User: The target is the T20D4.11-like domain-containing protein from Caenorhabditis briggsae, possibly just one domain of it: MRKINTTCTDFLKCATKFKCGRTRKDVEEINKAVTLCDFHAFHLSPGWLDCVEKLDTTCVREWDPFPDLEGTEEENTVKQKEACRNFFGKDNCMEKEMLDMCSLDLWEDIRKHYLATNKVIKACDFD

The starting binder is a nanobody: QVQLQESGGGLVQAGGSLRLSCAASGRTSSIKLMGWFRQAPGKEREFVAAVRLYDGRTYNADSVKGRFTISRDNAKNTVSLQMNSLKPEDTAVYYCAAGAIGSLRLELYDYWGQGTQVTVSS

Backbone model:
Amino acid sequence: MRKINTTCTDFLKCATKFKCGRTRKDVEEINKAVTLCDFHAFHLSPGWLDCVEKLDTTCVREWDPFPDLEGTEEENTVKQKEACRNFFGKDNCMEKEMLDMCSLDLWEDIRKHYLATNKVIKACDFD
Amino acid sequence: QVQLQESGGGLVQAGGSLRLSCAASGRTSSIKLMGWFRQAPGKEREFVAAVRLYDGRTYNADSVKGRFTISRDNAKNTVSLQMNSLKPEDTAVYYCAAGAIGSLRLELYDYWGQGTQVTVSS
Repeated sequence: MRKINTTCTDFLKCATKFKCGRTRKDVEEINKAVTLCDFHAFHLSPGWLDCVEKLDTTCVREWDPFPDLEGTEEENTVKQKEACRNFFGKDNCMEKEMLDMCSLDLWEDIRKHYLATNKVIKACDFD
Repeated sequence: QVQLQESGGGLVQAGGSLRLSCAASGRTSSIKLMGWFRQAPGKEREFVAAVRLYDGRTYNADSVKGRFTISRDNAKNTVSLQMNSLKPEDTAVYYCAAGAIGSLRLELYDYWGQGTQVTVSS
């Protein structure tokens, strides 16, 4: 993967042009990279930064939708199942706090980016 | 804007030590995790160590356990990597990285420094 912030910006400018004439598999890999780059760009956005600066809560601090699977197979299965059940925090607390302290528009952006990234890394099966 | 600046790289003899530092500046309140990756020529970038900022929990790659220690400065969003008992295979560009989510996965770190060269000679 290329260097993050600058590389993603340059990649996104050219991504549509790179798809022409490519195989379906190549286009899929480009689309995955676009999704991840959009995810990182979102975390640089004023909307995201303005919102999370207001939130110094246990919900936000402990929110771990993509946990590390460093244990045994059994431990990782339990950890992944818990993360998927709490994908937007315990008792959906991320939605509640983002709507309360920020905005519906931002919450919808958060939900969109995190669900799209989930599909790329295949962490949770919500379908 | 979040910027990460590494310092402390250089040339050292095998068996020696170096201390890397990374300072985060700008809008840093969103950062949950800071850490280090490294990349040797022709190799993939690999995880080295990380610290979770809200509770101080640390993580180390197996290849550096017992030799490298990550720590943070509570007064600033600064982390350091103390590298002891250095080996020629530790030679790489070391990148500071930070994430808005607390994942150690390479593709989920949002912010990266420019890197600092560490060279360990025989």

Where do they meet?

Advisor: The site combines a helical surface, including the target's F39, H40, H43 and W48 to E53, with a loop running from W63 to E70. The nanobody's CDR3 lies against F39, both histidines and loop residue F66, while its CDR1 reaches L49, D50 and E53. Numbering is sequential along each chain, with no antibody scheme. Every structure here, and every gain, loss or tie, is a computed estimate rather than a measurement. Each variant is compared with the incumbent, the best design up to that point.

User: What does I101V do to the nanobody?

Advisor: It is predicted to bind better and becomes the incumbent. This CDR3 residue sits against the target's aromatic F39, F66 and Y114, and valine keeps all three contacts with one carbon fewer. The binder's S30 also gains contact with the target's W48 and V52, so the smaller side chain may let the nanobody settle more closely.

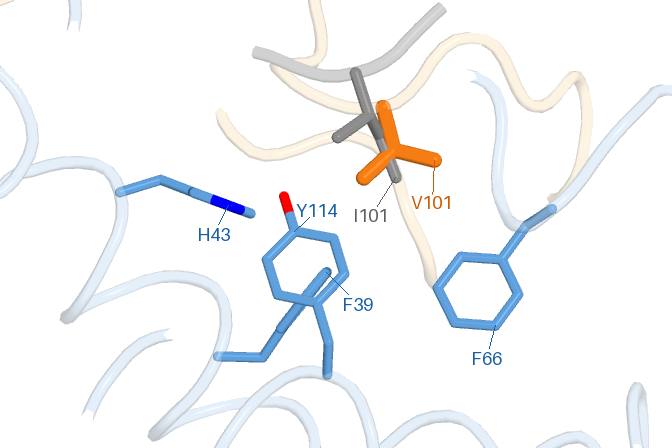
I101V beside the target's F39, H43, F66 and Y114, with the old side chain in gray, the new one in orange and target residues in blue. Dashes in these pictures mark polar contacts in a single prediction; the text follows the consensus of the predictions, so the two can differ.

User: How about G99S together with V101L?

Advisor: The calculation strongly disfavors the pair. In CDR3, position 99 has no stable target contact as either residue. Leucine keeps valine's aromatic partners and adds the target's P65, but the binder's S30 loses W48 and V52. Leucine may be too bulky, or serine may disturb the loop's shape; this variant cannot separate the two.

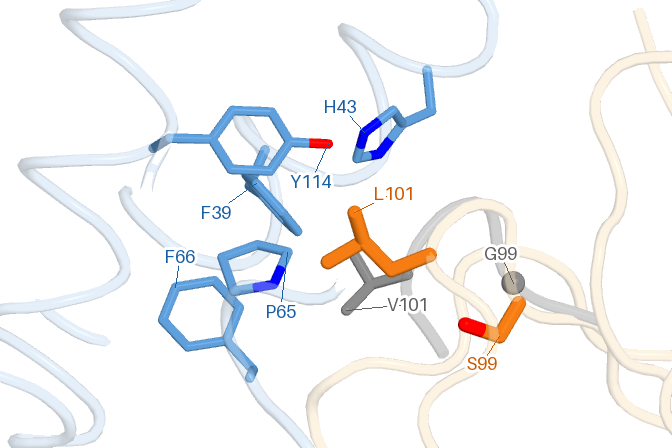
V101L and G99S, with the target's F39, H43, P65, F66 and Y114.

User: And S30L with Y109F?

Advisor: That variant is predicted to bind worse. In CDR1, leucine touches the same target residues as serine, W48 and V52, and CDR3 position 109 only grazes the target's H40 with or without its hydroxyl. Some backbone hydrogen bonds appear elsewhere, while the binder's Y54 loses the target's R61 and its V101 loses F39. Neither substitution can be blamed individually.

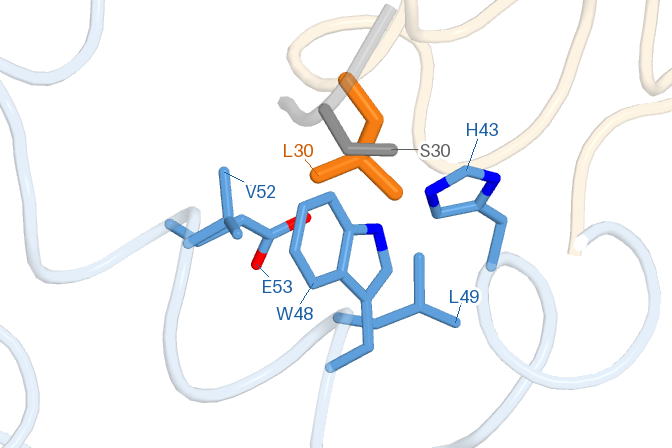
S30L near the target's H43, W48, L49, V52 and E53.

User: What happens with A100L?

Advisor: Predicted binding is far worse. The alanine in CDR3 rests against the target's H43, whereas with leucine the model finds no reliable placement for the nanobody. A likely reading is that this spot has room for a methyl group and little more.

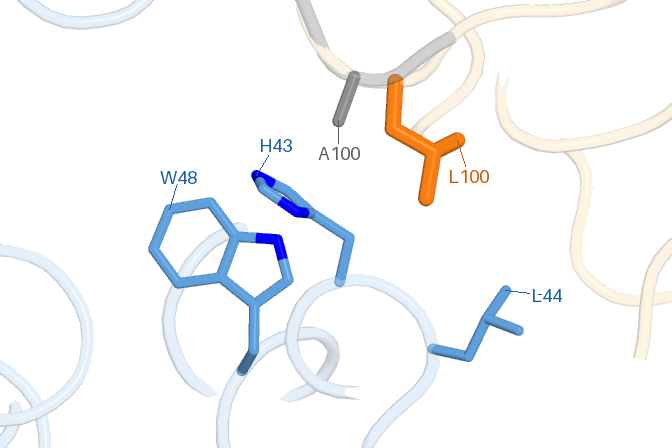
A100L alongside the target's H43, L44 and W48.

User: What about combining S29A and S103R?

Advisor: The calculation favors this pair, and both are carried forward. In CDR1, alanine keeps serine's contact with the target's E53, adds V52 and hydrogen-bonds to E53 through its backbone, although the binder's R27 loses its salt bridge to E53.

In CDR3, serine only rests on the target's F66. Arginine lies along F66, P67 and L69, pairs backbone to backbone with F66, and hydrogen-bonds to Q80 and the P67 backbone. Its long stem and polar tip seem suited to that mixed surface, but the credit belongs to the pair.

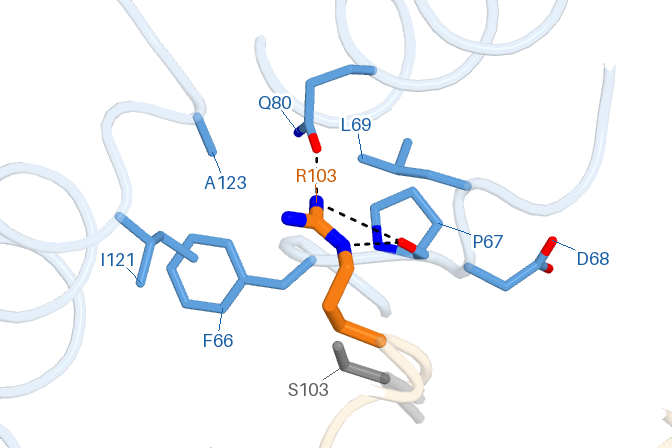
S103R with the target's F66, P67, D68, L69, Q80, I121 and A123.

User: How does R52H fare with R103D?

Advisor: It is heavily disfavored by the calculation, with no dependable pose. In the incumbent, R52 of CDR2 forms a salt bridge with the target's D68, and R103 runs along the same target loop. Histidine is shorter and mostly neutral, while aspartate brings negative charge toward an already acidic loop. Either could be responsible.

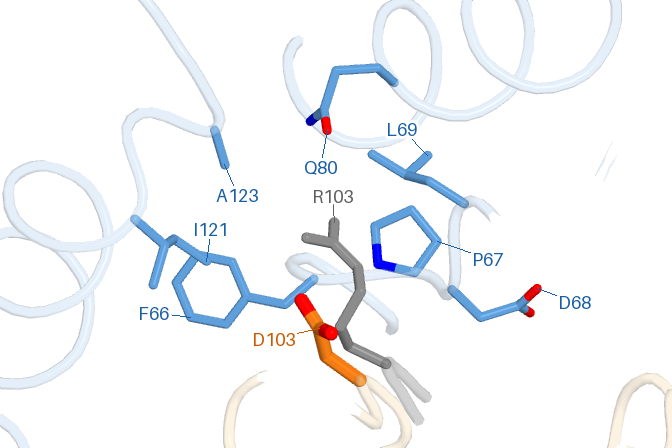
R103D with the target's F66 to L69, Q80, I121 and A123.

User: What does S30V give?

Advisor: Worse predicted binding. Valine keeps the target's W48 and V52 and adds L49, but its binder neighbors lose ground: V2 leaves L49, A29 leaves V52, and T28 loses its backbone hydrogen bond to E53. As may also apply to leucine here, extra bulk seems to cost more than it gains, even on a hydrophobic patch.

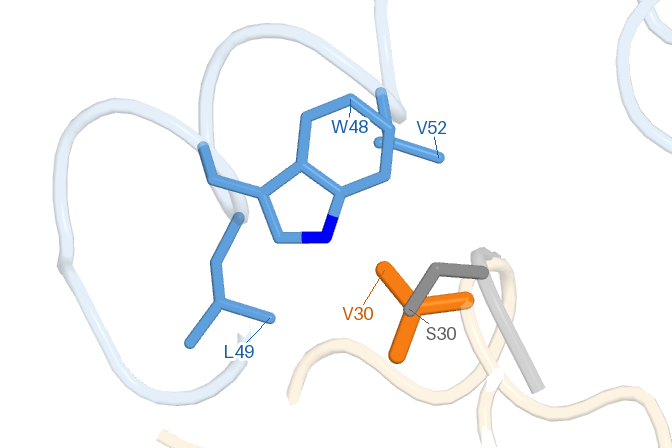
S30V against the target's W48, L49 and V52.

User: And V101P?

Advisor: The nanobody is predicted to bind far worse, so valine stays. The incumbent's V101 touches the target's F66 and Y114, but the proline variant cannot be placed with confidence. Proline is similar in size, yet it restricts the backbone and lacks an amide hydrogen, which could distort this stretch of CDR3.

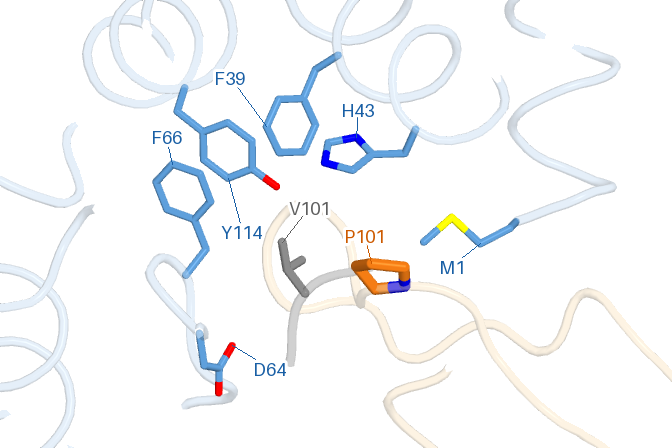
V101P among the target's M1, F39, H43, D64, F66 and Y114.

User: What is the effect of R52I?

Advisor: The calculation disfavors it sharply and yields no trustworthy complex. Isoleucine cannot replace arginine's salt bridge to the target's D68. Because this substitution comes alone, it points more directly than the histidine variant to a need for a long, positive side chain here.

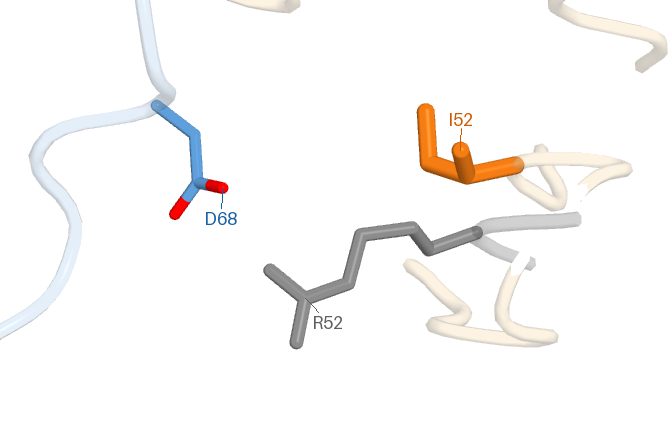
R52I near the target's D68.

User: How does Y109N compare?

Advisor: It is predicted to bind much worse, with no well-defined pose. The tyrosine only brushes the target's H40, so interface contacts do not explain the loss. Its ring may instead support CDR3 from within the nanobody.

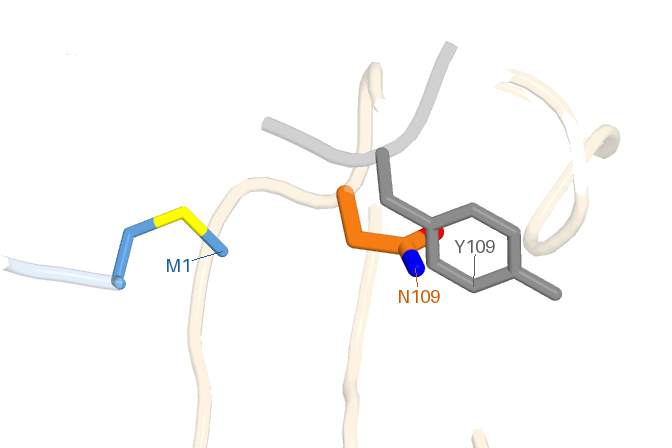
Y109N with the target's M1.

User: What about R103V?

Advisor: This is strongly disfavored by the calculation, and no reliable pose emerges. Valine is too short to follow arginine along the target's F66, P67 and L69, and its side chain cannot hydrogen-bond to Q80. Serine is short too and does give a pose in earlier designs, so valine's branched, nonpolar shape may add to the problem.

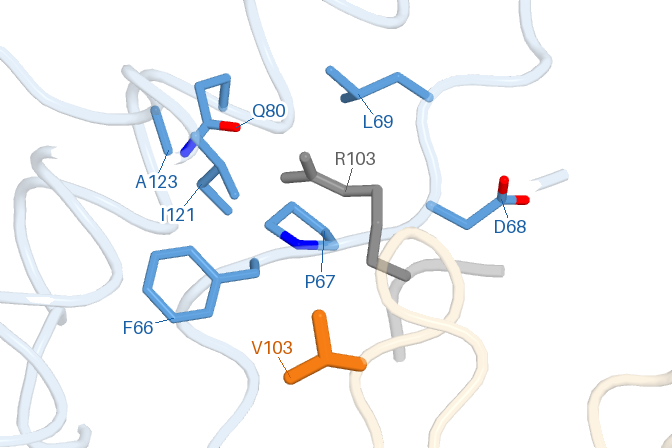
R103V with the target's F66 to L69, Q80, I121 and A123.

User: And Y109G?

Advisor: Binding is predicted to be far worse. Glycine makes no lasting target contact, and the nanobody shifts. Its V2 loses the target's L49, S30 loses W48, and K32 loses its hydrogen bond to the V60 backbone, though new contacts form with R61, E62 and H43. Together with the asparagine result, this suggests that the tyrosine helps hold the binding loops in position.

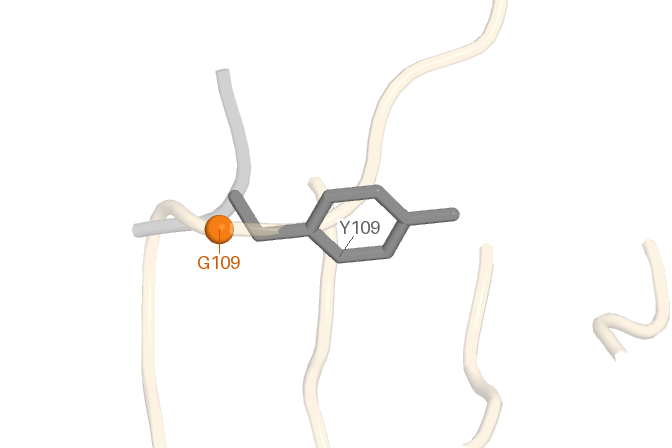
Y109G, with the old binder laid onto the new pose and no target residue close enough to draw.

User: What comes of R27Y plus S30D?

Advisor: The pair is predicted to bind much worse and has no convincing placement. The incumbent's R27, in CDR1, lies against the target's L49 and E53 and forms a salt bridge with D50, which tyrosine cannot do. Aspartate at 30 would put a charge against W48 and V52, near an acidic stretch. Both are plausible causes, and neither is isolated.

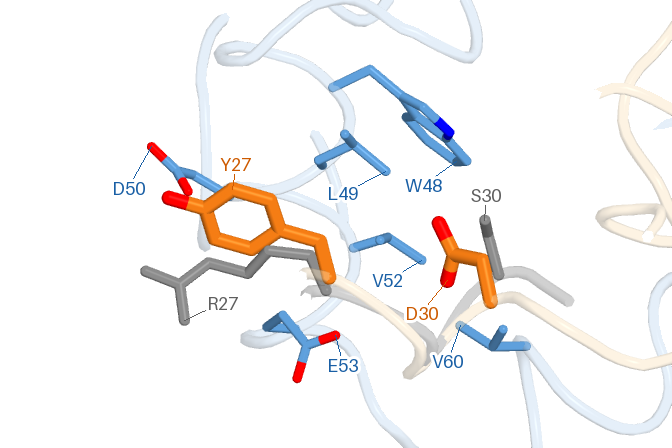
R27Y and S30D, laid onto the earlier design's pose, with the target's W48, L49, D50, V52, E53 and V60.

User: What does G102T do?

Advisor: It is favored by the calculation and becomes the incumbent. Glycine in CDR3 hydrogen-bonds through its backbone to the target's D64, F66 and D68. Threonine keeps the first two bonds, rests against D64, and uses its hydroxyl to bond with D64 and the D68 backbone. The binder's R57 also gains a salt bridge to D68. A small hydroxyl-bearing residue appears to suit this acidic loop, enough to outweigh lost packing at binder positions 101, 103 and 104.

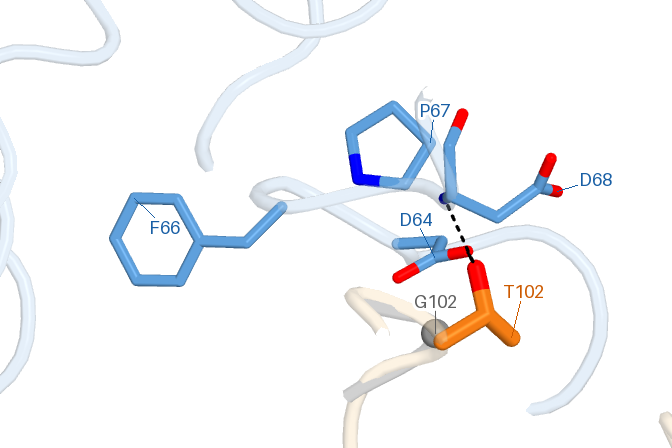
G102T beside the target's D64, F66, P67 and D68.

User: How about R27K?

Advisor: Predicted binding is about the same, so arginine stays. Lysine preserves the salt bridge with the target's D50 and the contacts with L49 and E53, and also leans on D50. Either long, positive side chain seems to serve.

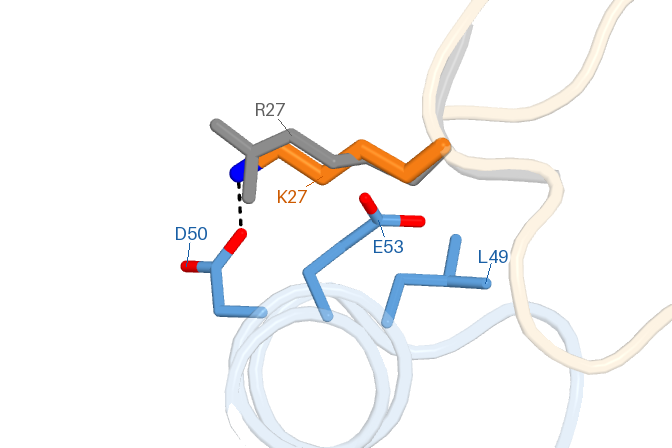
R27K with the target's L49, D50 and E53.

User: And D110S?

Advisor: The calculation is essentially indifferent, and aspartate is retained. This CDR3 residue hydrogen-bonds to the target's H40 and H43. Serine keeps the bond to H40 and touches both histidines, so neither the negative charge nor the bond to H43 appears essential.

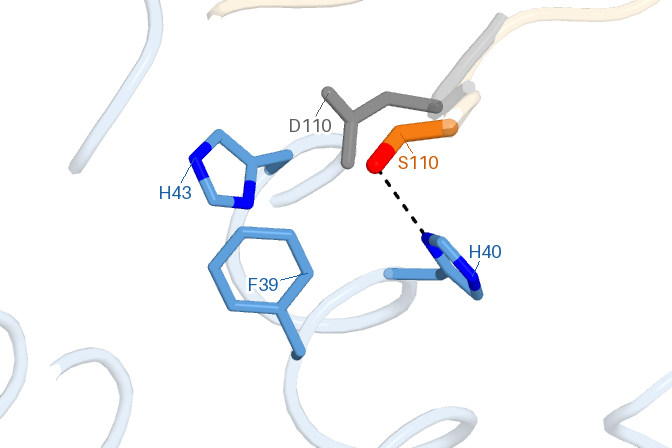
D110S near the target's F39, H40 and H43.

User: What does Y111F change?

Advisor: It is predicted to bind about equally well, leaving the incumbent in place. Tyrosine, at the end of CDR3, touches the target's H43 and L44 and hydrogen-bonds to the H43 backbone. Phenylalanine keeps only the L44 contact, which suggests that the hydroxyl contributes little overall.

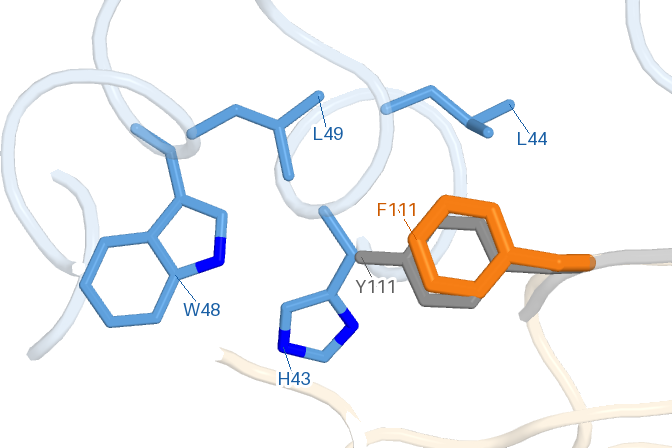
Y111F with the target's H43, L44, W48 and L49.

User: Which design comes out best, and what does this target want?

Advisor: The best design carries S29A, I101V, G102T and S103R. It is predicted to bind far better than the starting nanobody, with a confidently modelled interface: QVQLQESGGGLVQAGGSLRLSCAASGRTASIKLMGWFRQAPGKEREFVAAVRLYDGRTYNADSVKGRFTISRDNAKNTVSLQMNSLKPEDTAVYYCAAGAVTRLRLELYDYWGQGTQVTVSS

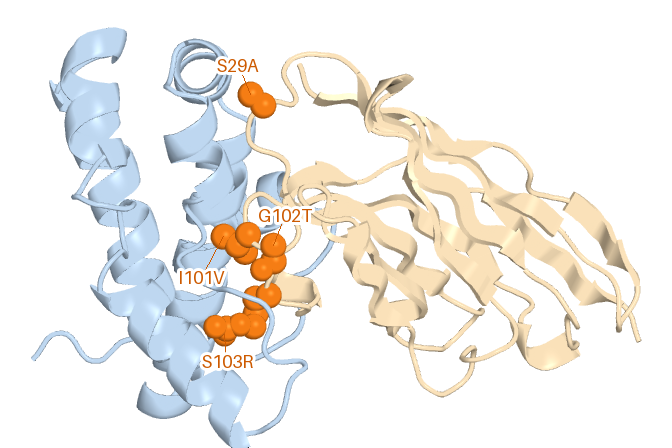
The whole final complex, with the target in pale blue, the binder in pale orange and the side chains that differ from the start as orange spheres.

Along the target's D64 to L69 loop, the predictions favor a compact hydrophobic valine at binder position 101, threonine at 102 for hydrogen bonding, and a long arginine at 103 that reaches Q80. They also favor keeping the binder's R52 opposite D68.

On the helical side, they favor alanine at 100 against H43, serine at 30 against W48 and V52, and a positive residue at 27 facing D50. Alanine at 29 is supported only alongside R103. Position 110 tolerates serine and 111 phenylalanine, while 109 is best left as tyrosine despite its minimal target contact.

The calculations argue against added bulk at 30 or 100, proline at 101, valine at 103, and losing the charge at 52 or the ring at 109. Aspartate at 30 or 103 also looks unpromising, though each appears only with a second substitution.